The target is an Acb2/Tad1 hairpin domain-containing protein from Muribaculaceae, and the sequence used may represent just one domain of it. Its binding site is almost entirely helical, mixing charged and polar side chains with small or nonpolar patches.

Target sequence: MENLNVKQLVELEEVAAATQAQLQQASNTIAKVYPNREASLVKTKIEEAMMWLDKYQAGVCIDLANKTCR

The binder was a nanobody of 118 residues, with this starting sequence: QVQLVESGGGLVQAGGSLRLSCAASGSTSNILLEGWYRQAPGKERELVAAIAVIDGETYYADSVKGRFTISRDNAKNTVYLQMNSLKPEDTAVYYCAAKLRFTPGAYWGQGTQVTVSS

Computed backbone of the complex, before any changes:
């Protein structure tokens, strides 16, 4: 992660969590369509995006943990 | 909601070993990162080790690298901290923490005391 300050990391954590919720909602919605190859691929790509976002979120959380004082 | 229960703390001689456990229950499928933090009296809480649930990638504070190992048993939703070659400066309350996918902030256990005597 770049050398970001605490305020920037908090904002990134919030945006990442919100984005993950949006992706989960899209995944739930696509599950309602009639299954075919194209619909299955859309669901797979959303799941792949969520996996990458999980890794991004973990990095932000670790950086924030290293910079925060209580 | 996630509940975390730590165990395995205690008193140990310098050079000794301890293994901490943290069992998670509740909405465990949403956990993206688990870790151990510690806080010594009069000091700020610091991250000791963390493990990402998605791929098992680990992170260690420089002060514990080579001595501590974090691992996760996915079937049991339990994270472990194997602490070897313990030093008096490792004395602290150790907290298990979990970061969930959809909410900022962390869920914390109650802490377990680790005391390393010389």
């Amino acid at each position: 992660m770049e050398n970001l300050n605490v305020k920037q990391l908090v904002e990134l954590e919030e945006v990442a969590a919100a984005t993950q919720a949006q992706l989960q909602q899209a995944s739930n919605t696509i599950a309602k369509v009639y299954p075919n190859r194209e619909a299955s691929l859309v669901k797979t790509k959303i799941e792949e995006a969520m996996m990458w976002l999980d890794k991004y979120q973990a990095g932000v959380c670790i950086d924030l943990a290293n910079k925060t004082c209580r | 909601q996630v509940q975390l229960v730590e165990s395995g703390g205690g008193l140990v001689q310098a050079g000794g070993s301890l293994r901490l456990s943290c069992a998670a229950s509740g909405s465990t499928s949403n956990i993206l990162l688990e870790g151990w933090y510690r806080q010594a009296p009069g000091k700020e809480r610091e991250l000791v080790a963390a493990i990402a649930v998605i791929d098992g990638e680990t992170y260690y504070a420089d002060s514990v690298k080579g001595r501590f190992t974090i691992s996760r048993d996915n079937a049991k939703n339990t994270v472990y901290l194997q602490m070897n070659s313990l030093k008096p400066e490792d004395t602290a309350v150790y907290y298990c923490a979990a970061k969930l996918r959809f909410t900022p902030g962390a869920y914390w256990g109650q802490g377990t005391q680790v005391t390393v005597s010389s």

Both chains are numbered sequentially, without an antibody numbering scheme. Nothing was tested at the bench: all structures and effects on binding were computed.

The site spanned target residues from Glu13 to Gln24 and from Met50 to Asn66, plus Cys69 and Arg70 in a loop. The nanobody met it with all three binding loops (CDR1, CDR2 and CDR3) and some framework residues. In each round, a script mutated the baseline, meaning the best design so far, and the variant was compared with it.

## Round 1: L32N + I54V + R101G

This variant, with a mutation in each CDR, was a poorer predicted binder than the starting design. It could not be placed reliably on the target. In the baseline, binder Leu32 lay against target Gln57 and Ala58, and binder Ile54 against target Met51. Binder Arg101 touched target Gln20, formed a salt bridge with Asp54 and made a backbone hydrogen bond to Gln57. Glycine has no side chain to sustain that salt bridge, but the three mutations could not be judged separately.

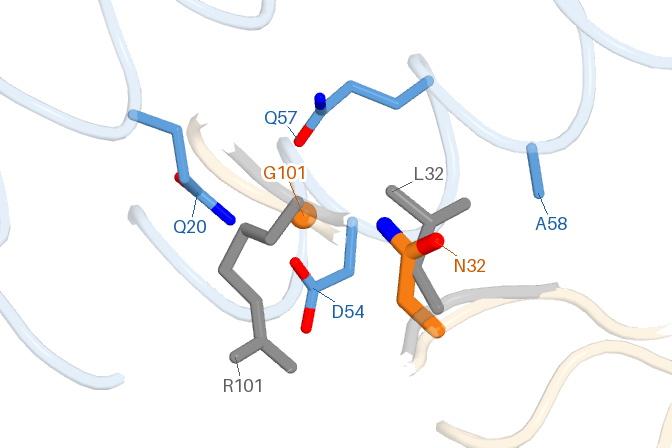
L32N and R101G laid onto the earlier design's pose near target Gln20, Asp54, Gln57 and Ala58, with old side chains gray, new ones orange and target residues blue. Each close-up shows one of several predicted models, with close polar atoms joined by dashes; some don't hold up in repeat predictions, and the text doesn't count them.

## Round 2: E57F + Y59T + R101W

These mutations in CDR2 and CDR3 were predicted to diminish binding. No dependable pose emerged. Binder Glu57 had paired with target Lys55, while binder Tyr59 had rested on target Ile62 and Asn66 and hydrogen-bonded to the latter. The variant removed the charges at binder positions 57 and 101 and shortened the reach of position 59, any of which might have contributed.

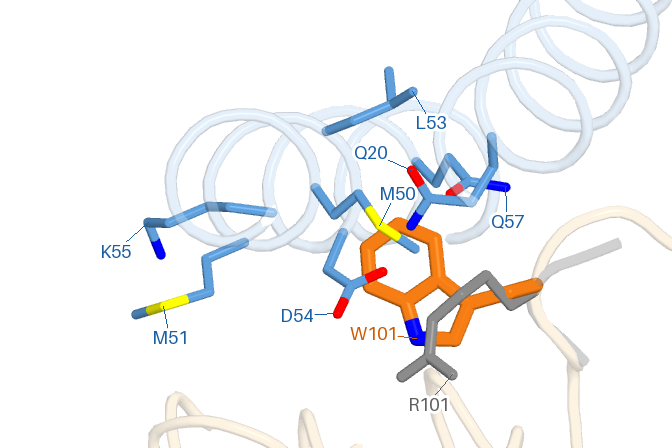
R101W laid onto the earlier design's pose, among target residues including Gln20, Met50, Asp54 and Gln57.

## Round 3: L32I

L32I, in CDR1, was predicted to be advantageous and became the baseline. Where leucine had contacted target Gln57 and Ala58, isoleucine contacted Asp54 and Gln57, and the neighboring binder Leu33 picked up Ala58. Isoleucine is as large as leucine but branches closer to the backbone, a shape that probably let the two binder residues sit better along the helix.

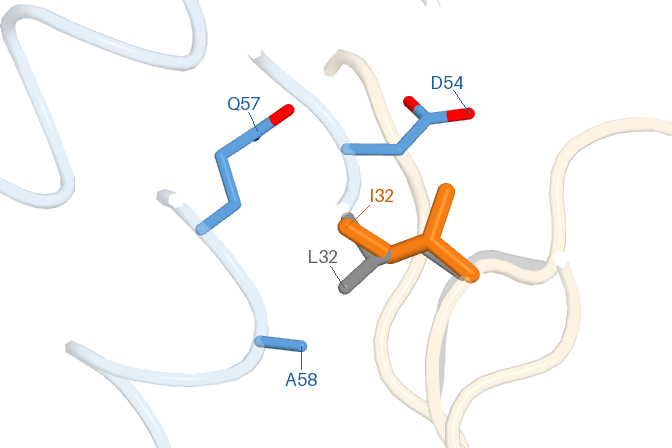
L32I beside target Asp54, Gln57 and Ala58.

## Round 4: Y59S + R101N + P104I

The calculation strongly disfavored this set of CDR2 and CDR3 mutations. The variant's position on the target was uncertain. Serine lacks the ring that binder Tyr59 laid against target Ile62, and asparagine cannot form a salt bridge with target Asp54. Binder Pro104, which had touched target Glu14 and Ala17, also gave way to a residue that restrains the backbone less. Their separate effects remained unknown.

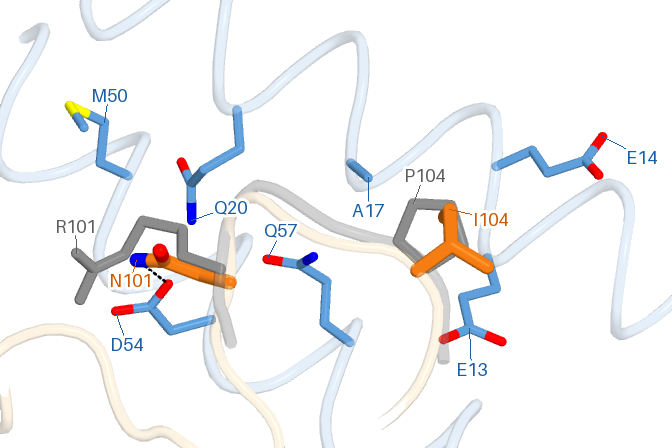
R101N and P104I with nearby target residues, including Glu14, Ala17, Gln20 and Asp54.

## Round 5: I54V

With I54V in CDR2, the nanobody was predicted to bind more tightly, and the mutation was carried forward. Valine kept isoleucine's contact with target Met51 and added one with Lys55. Being one carbon smaller, it may have let the loop settle closer to the helix. The same mutation had been part of the poorer variant in round 1, showing how a combination can hide a useful change.

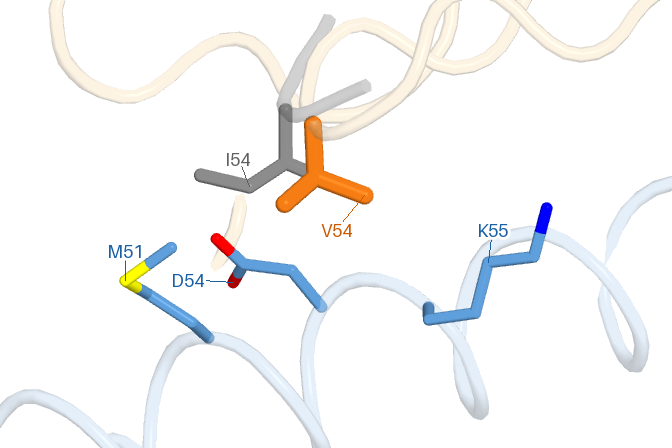
I54V near target Met51, Asp54 and Lys55.

## Round 6: A106E

A106E, in CDR3, was predicted to be tolerated, with no clear gain, and the baseline stood. Alanine had made no consistent contact, whereas the longer glutamate reached target Cys61. It gained no salt bridge there, and the added contact seemed to be worth little alone.

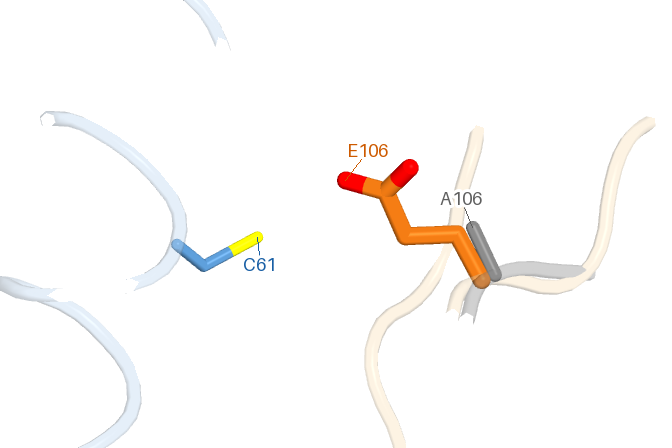
A106E beside target Cys61.

## Round 7: I32K + L33F + Y59R

This variant, altered in CDR1 and CDR2, was predicted to bind far more weakly. Its binding mode was unresolved. Binder Ile32 had lain against target Asp54 and Gln57, Leu33 against target Ala58, Cys61 and Ile62, and Tyr59 against target Ile62. Putting two positive charges and a bulkier ring into this closely fitted area may have disrupted packing, though no single mutation could be blamed.

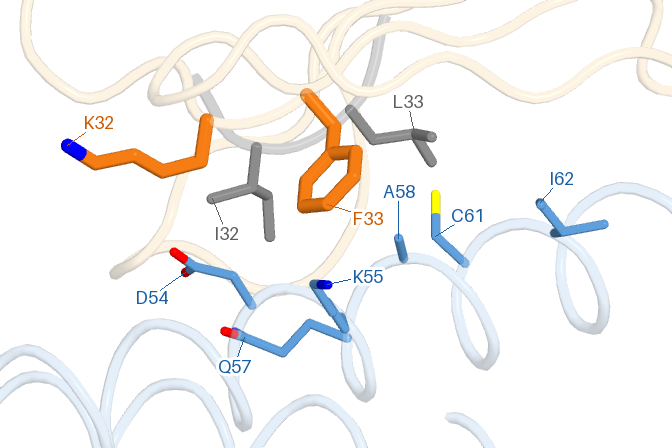
L33F and I32K along the target stretch containing Asp54, Gln57, Ala58, Cys61 and Ile62.

## Round 8: R101M

On its own, R101M in CDR3 was predicted to be severely damaging. The model no longer found a trustworthy pose. Methionine is long and flexible like arginine, but it is uncharged and cannot form the salt bridge to target Asp54. This round isolated the importance of binder Arg101 and suggested that length alone could not replace its charged, hydrogen-bonding tip. Losing Arg101 may therefore have contributed in rounds 1, 2 and 4.

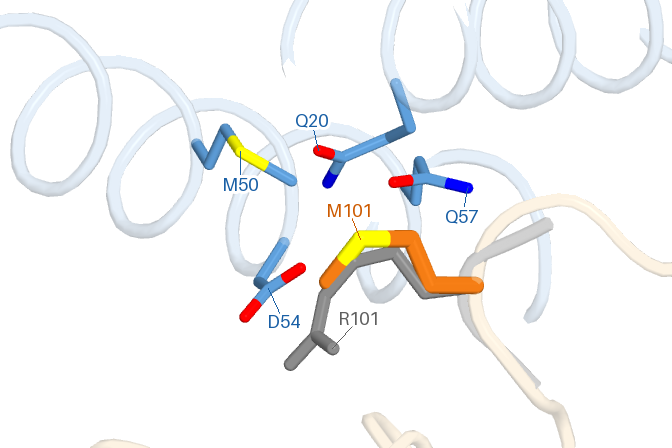
R101M laid onto the earlier design's pose near target Gln20, Met50, Asp54 and Gln57.

## Round 9: E34N + E57D + A106E

Together, these mutations, one per CDR, were predicted to boost binding, and all three entered the baseline. Binder position 34 had no persistent target contact as either glutamate or asparagine. Binder Asp57 preserved the salt bridge to target Lys55 with a shorter side chain, and Glu106 again reached target Cys61.

Because A106E alone had been neutral, the gain probably involved E34N, E57D or the combination. The contacts did not explain it.

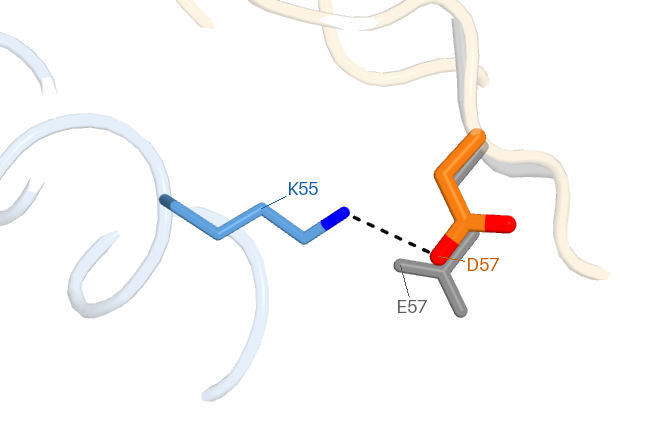
E57D beside target Lys55.

## Round 10: L33I + Y59E + R101G

This variant, mutated in all three CDRs, was a much poorer predicted binder. It lacked a credible docked arrangement. Removing the side chain of binder Arg101 could have been enough, given round 8. However, the variant also reshaped binder Leu33, which fitted against target Ala58, Cys61 and Ile62, and put a charge where binder Tyr59 had met the nonpolar Ile62.

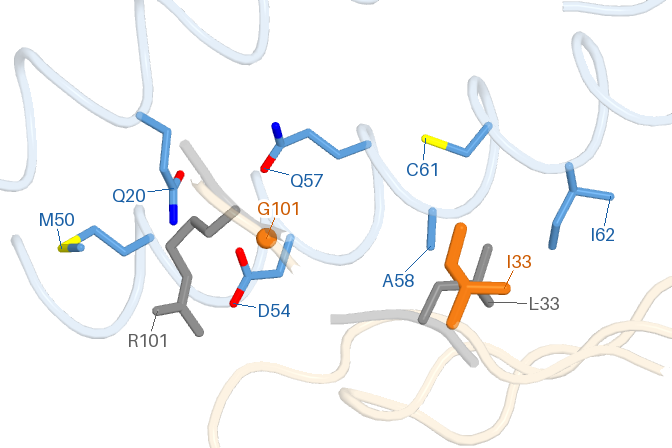
L33I and R101G with target residues including Gln20, Asp54, Ala58, Cys61 and Ile62.

## Round 11: T103V

T103V, in CDR3, left predicted binding essentially unchanged and was not kept. Threonine and valine both only grazed target Ala17. They are similar in shape, and exchanging a hydroxyl for a methyl group apparently mattered little at the edge of the interface.

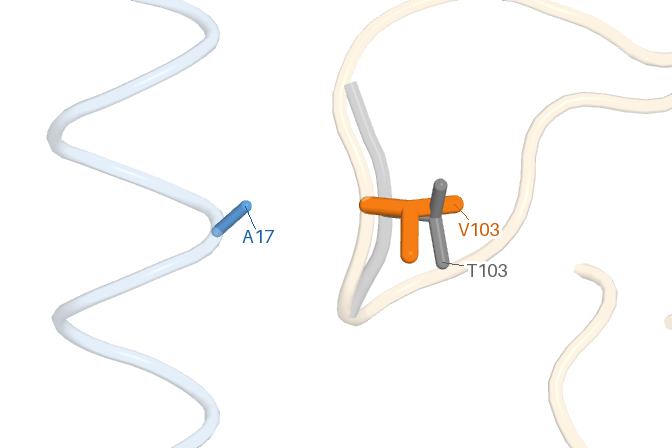
T103V near target Ala17.

## Round 12: N30L + L100G + T103V

The calculation neither favored nor disfavored these CDR1 and CDR3 mutations, so the baseline remained. Binder position 30 stayed free of regular target contact, while positions 100 and 103 still only brushed target Gln57 and Ala17, respectively. Elsewhere, binder Arg101 gained contact with target Met50, and binder Gly105 lost its backbone hydrogen bond to target Glu13. These shifts were either minor or offset each other.

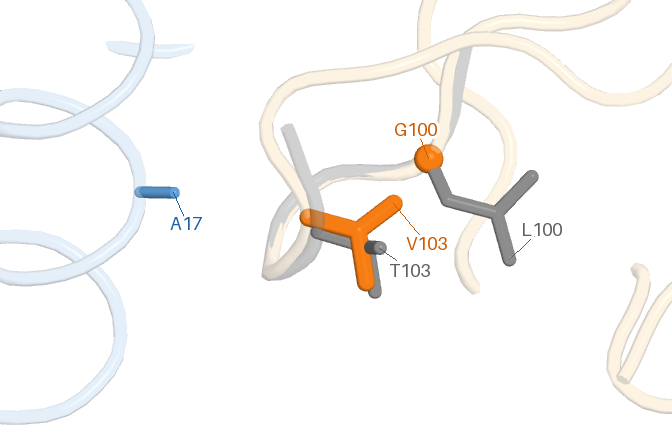
T103V and L100G, with target Ala17.

## Round 13: L100G

L100G alone was predicted to be tolerated but no improvement, and was not adopted. This CDR3 position remained in marginal contact with target Gln57, and binder Pro104 gained contact with target Glu13. The leucine side chain seemed to contribute little, although it sat right next to the sensitive Arg101.

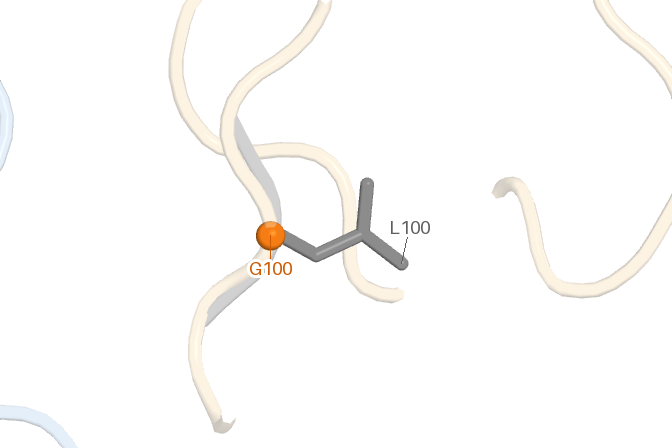
L100G, with no target residue close enough to be drawn.

## Round 14: A52V

A52V, in CDR2, gave a predicted binder on a par with the baseline, which was retained. The larger valine turned a glancing contact with target Ala58 into proper packing, but binder Val54 lost contact with target Lys55. The extra bulk may simply have traded one contact for another.

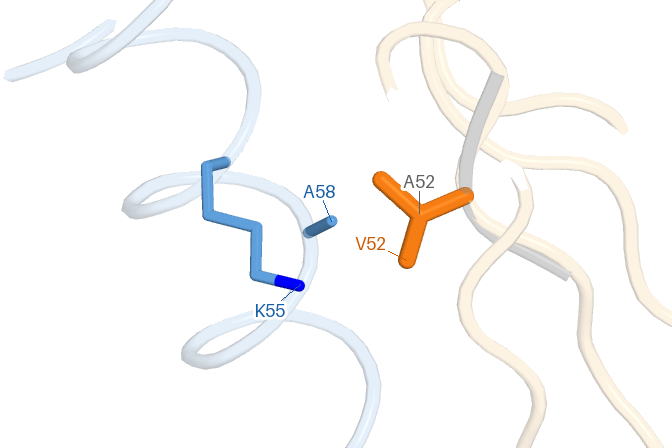
A52V near target Lys55 and Ala58.

## Round 15: P104V

P104V, in CDR3, made no appreciable difference to predicted binding and was set aside. Proline had touched target Glu14, and valine touched both Glu13 and Glu14. A small nonpolar side chain can rest against the carbon portions of glutamates, and proline's ring did not appear necessary here.

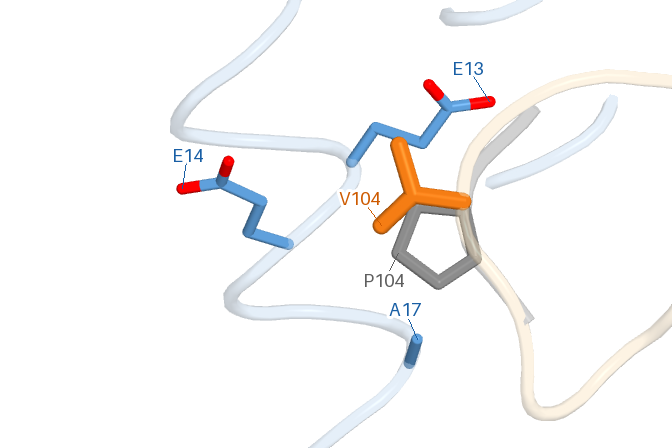
P104V near target Glu13, Glu14 and Ala17.

## Round 16: D57F

The calculation rated D57F, in CDR2, about level with the baseline, and aspartate stayed. Phenylalanine gave up the salt bridge to target Lys55 and made only slight contact with target Ile62. Binder Asp55 also stopped packing against Lys55, though it remained available as a charge partner, which may explain the tolerance. This salt bridge from position 57 thus looked dispensable, hinting that the other mutations had mattered more in round 2.

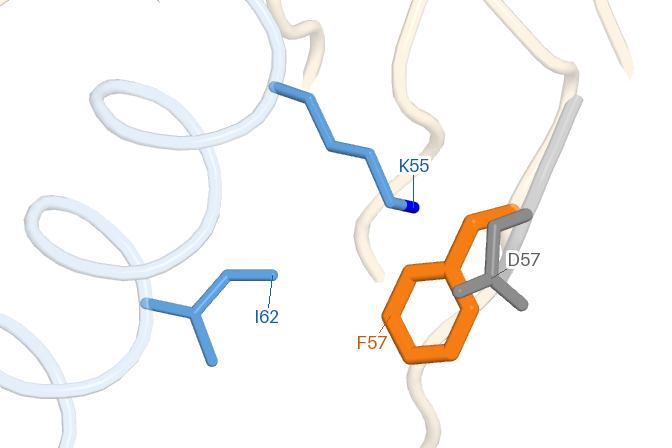
D57F with target Lys55 and Ile62.

## Round 17: G105N

G105N, in CDR3, was predicted to be neutral and was not carried forward. Glycine's backbone hydrogen bond to target Glu13 disappeared, and asparagine found no lasting contact. Binder Pro104 gained packing against Glu13 while binder Lys99 lost it. As in round 12, the hydrogen bond seemed expendable.

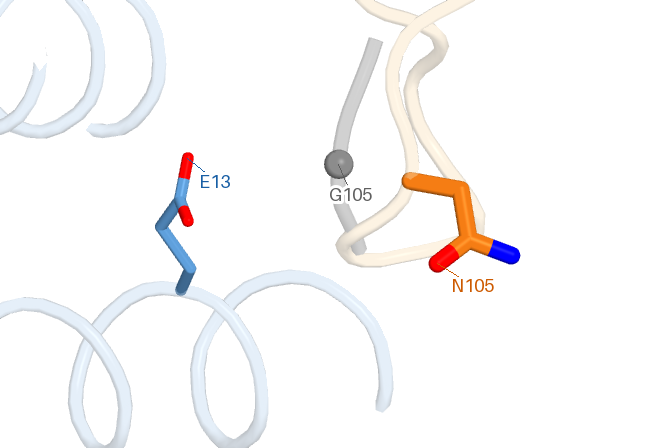
G105N near target Glu13.

## Round 18: Y59E + R101K + F102W

These CDR2 and CDR3 mutations were predicted to diminish binding sharply. Many contacts nevertheless survived. Binder Lys101 kept the salt bridge to target Asp54, the contact with Gln20 and the backbone hydrogen bond to Gln57, but no longer packed against Asp54. Binder Trp102 covered target Gln20, Ala21, Gln24 and Met50, as phenylalanine had.

Binder Glu59 still touched target Ile62 but lost the hydrogen bond to Asn66. In addition, binder Leu47 separated from target Ile62, and binder Pro104 from target Glu14. Looser packing and a charge beside Ile62 were plausible causes, although none was isolated. Keeping a positive charge at position 101 was not enough to protect this variant.

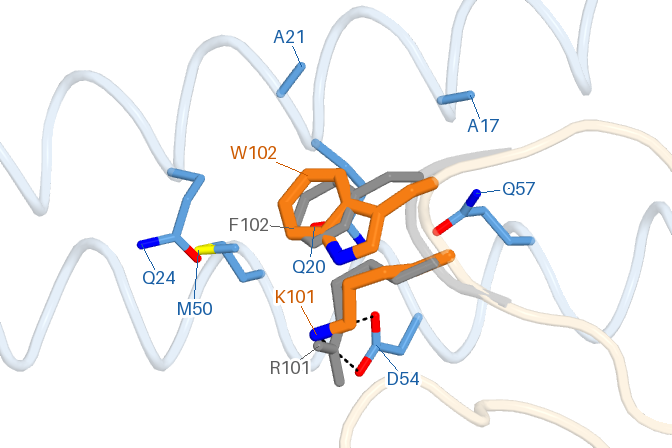
F102W and R101K among target residues including Gln20, Ala21, Gln24, Met50 and Asp54.

## Round 19: N30L + A52V + T103V

This combination across the three CDRs was predicted to bind about as well as the baseline and did not replace it. Binder Leu30 made no consistent contact, and Val103 only skimmed target Glu13 and Ala17. Binder Val52 again met target Ala58 while Val54 lost target Lys55. Binder Arg101 gained target Met50 and Pro104 gained target Glu13, but pooling these previously tolerated mutations brought no net benefit.

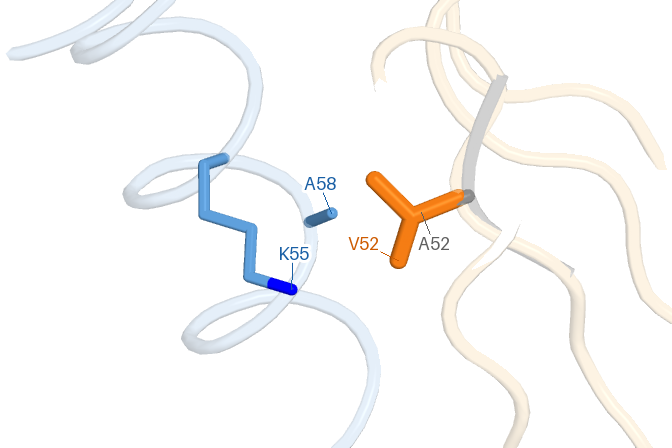
A52V with target Lys55 and Ala58.

## What the predictions favor at this site

The best design was the one from round 9, carrying L32I + E34N + I54V + E57D + A106E. It was a far better predicted binder than the starting nanobody, although its modelled interface was only moderately confident.

Final sequence: QVQLVESGGGLVQAGGSLRLSCAASGSTSNIILNGWYRQAPGKERELVAAIAVVDGDTYYADSVKGRFTISRDNAKNTVYLQMNSLKPEDTAVYYCAAKLRFTPGEYWGQGTQVTVSS

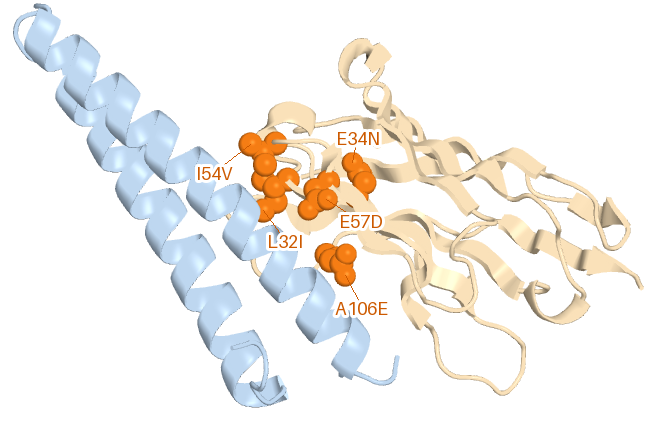
The final complex, with the target pale blue, the binder pale orange and side chains that differ from the start shown as orange spheres.

The predictions most clearly favored keeping binder Arg101, which paired with target Asp54 and also met Gln20 and Gln57. Around it, they favored compact, branched nonpolar side chains: binder Ile32 against target Asp54 and Gln57, and binder Val54 against target Met51 and Lys55. Each improved predicted binding on its own, whereas Asn34, Asp57 and Glu106 were favored only as a group.

Binder Leu33, Tyr37, Leu47, Ala50 and Tyr59 covered the largely nonpolar target patch of Ala58, Cys61, Ile62 and Ala65, with Tyr59 also hydrogen-bonding to Asn66. Binder Phe102 laid its ring across target Gln20, Ala21, Gln24 and Met50. Leu33, Tyr59 and Phe102 are sensible to retain, since every variant that changed them was disfavored, though none was mutated alone. Binder Lys99 and Asp55 supplied opposite charges to target Glu13 and Lys55, respectively, and were never varied.

Binder positions 30, 52, 57, 100 and 103 to 106 accepted substitutions with little predicted effect, and extra contacts there did not by themselves help. The calculations argued most firmly against replacing Arg101 with an uncharged residue and, less directly, against putting polar or charged side chains in place of Ile32 or Tyr59.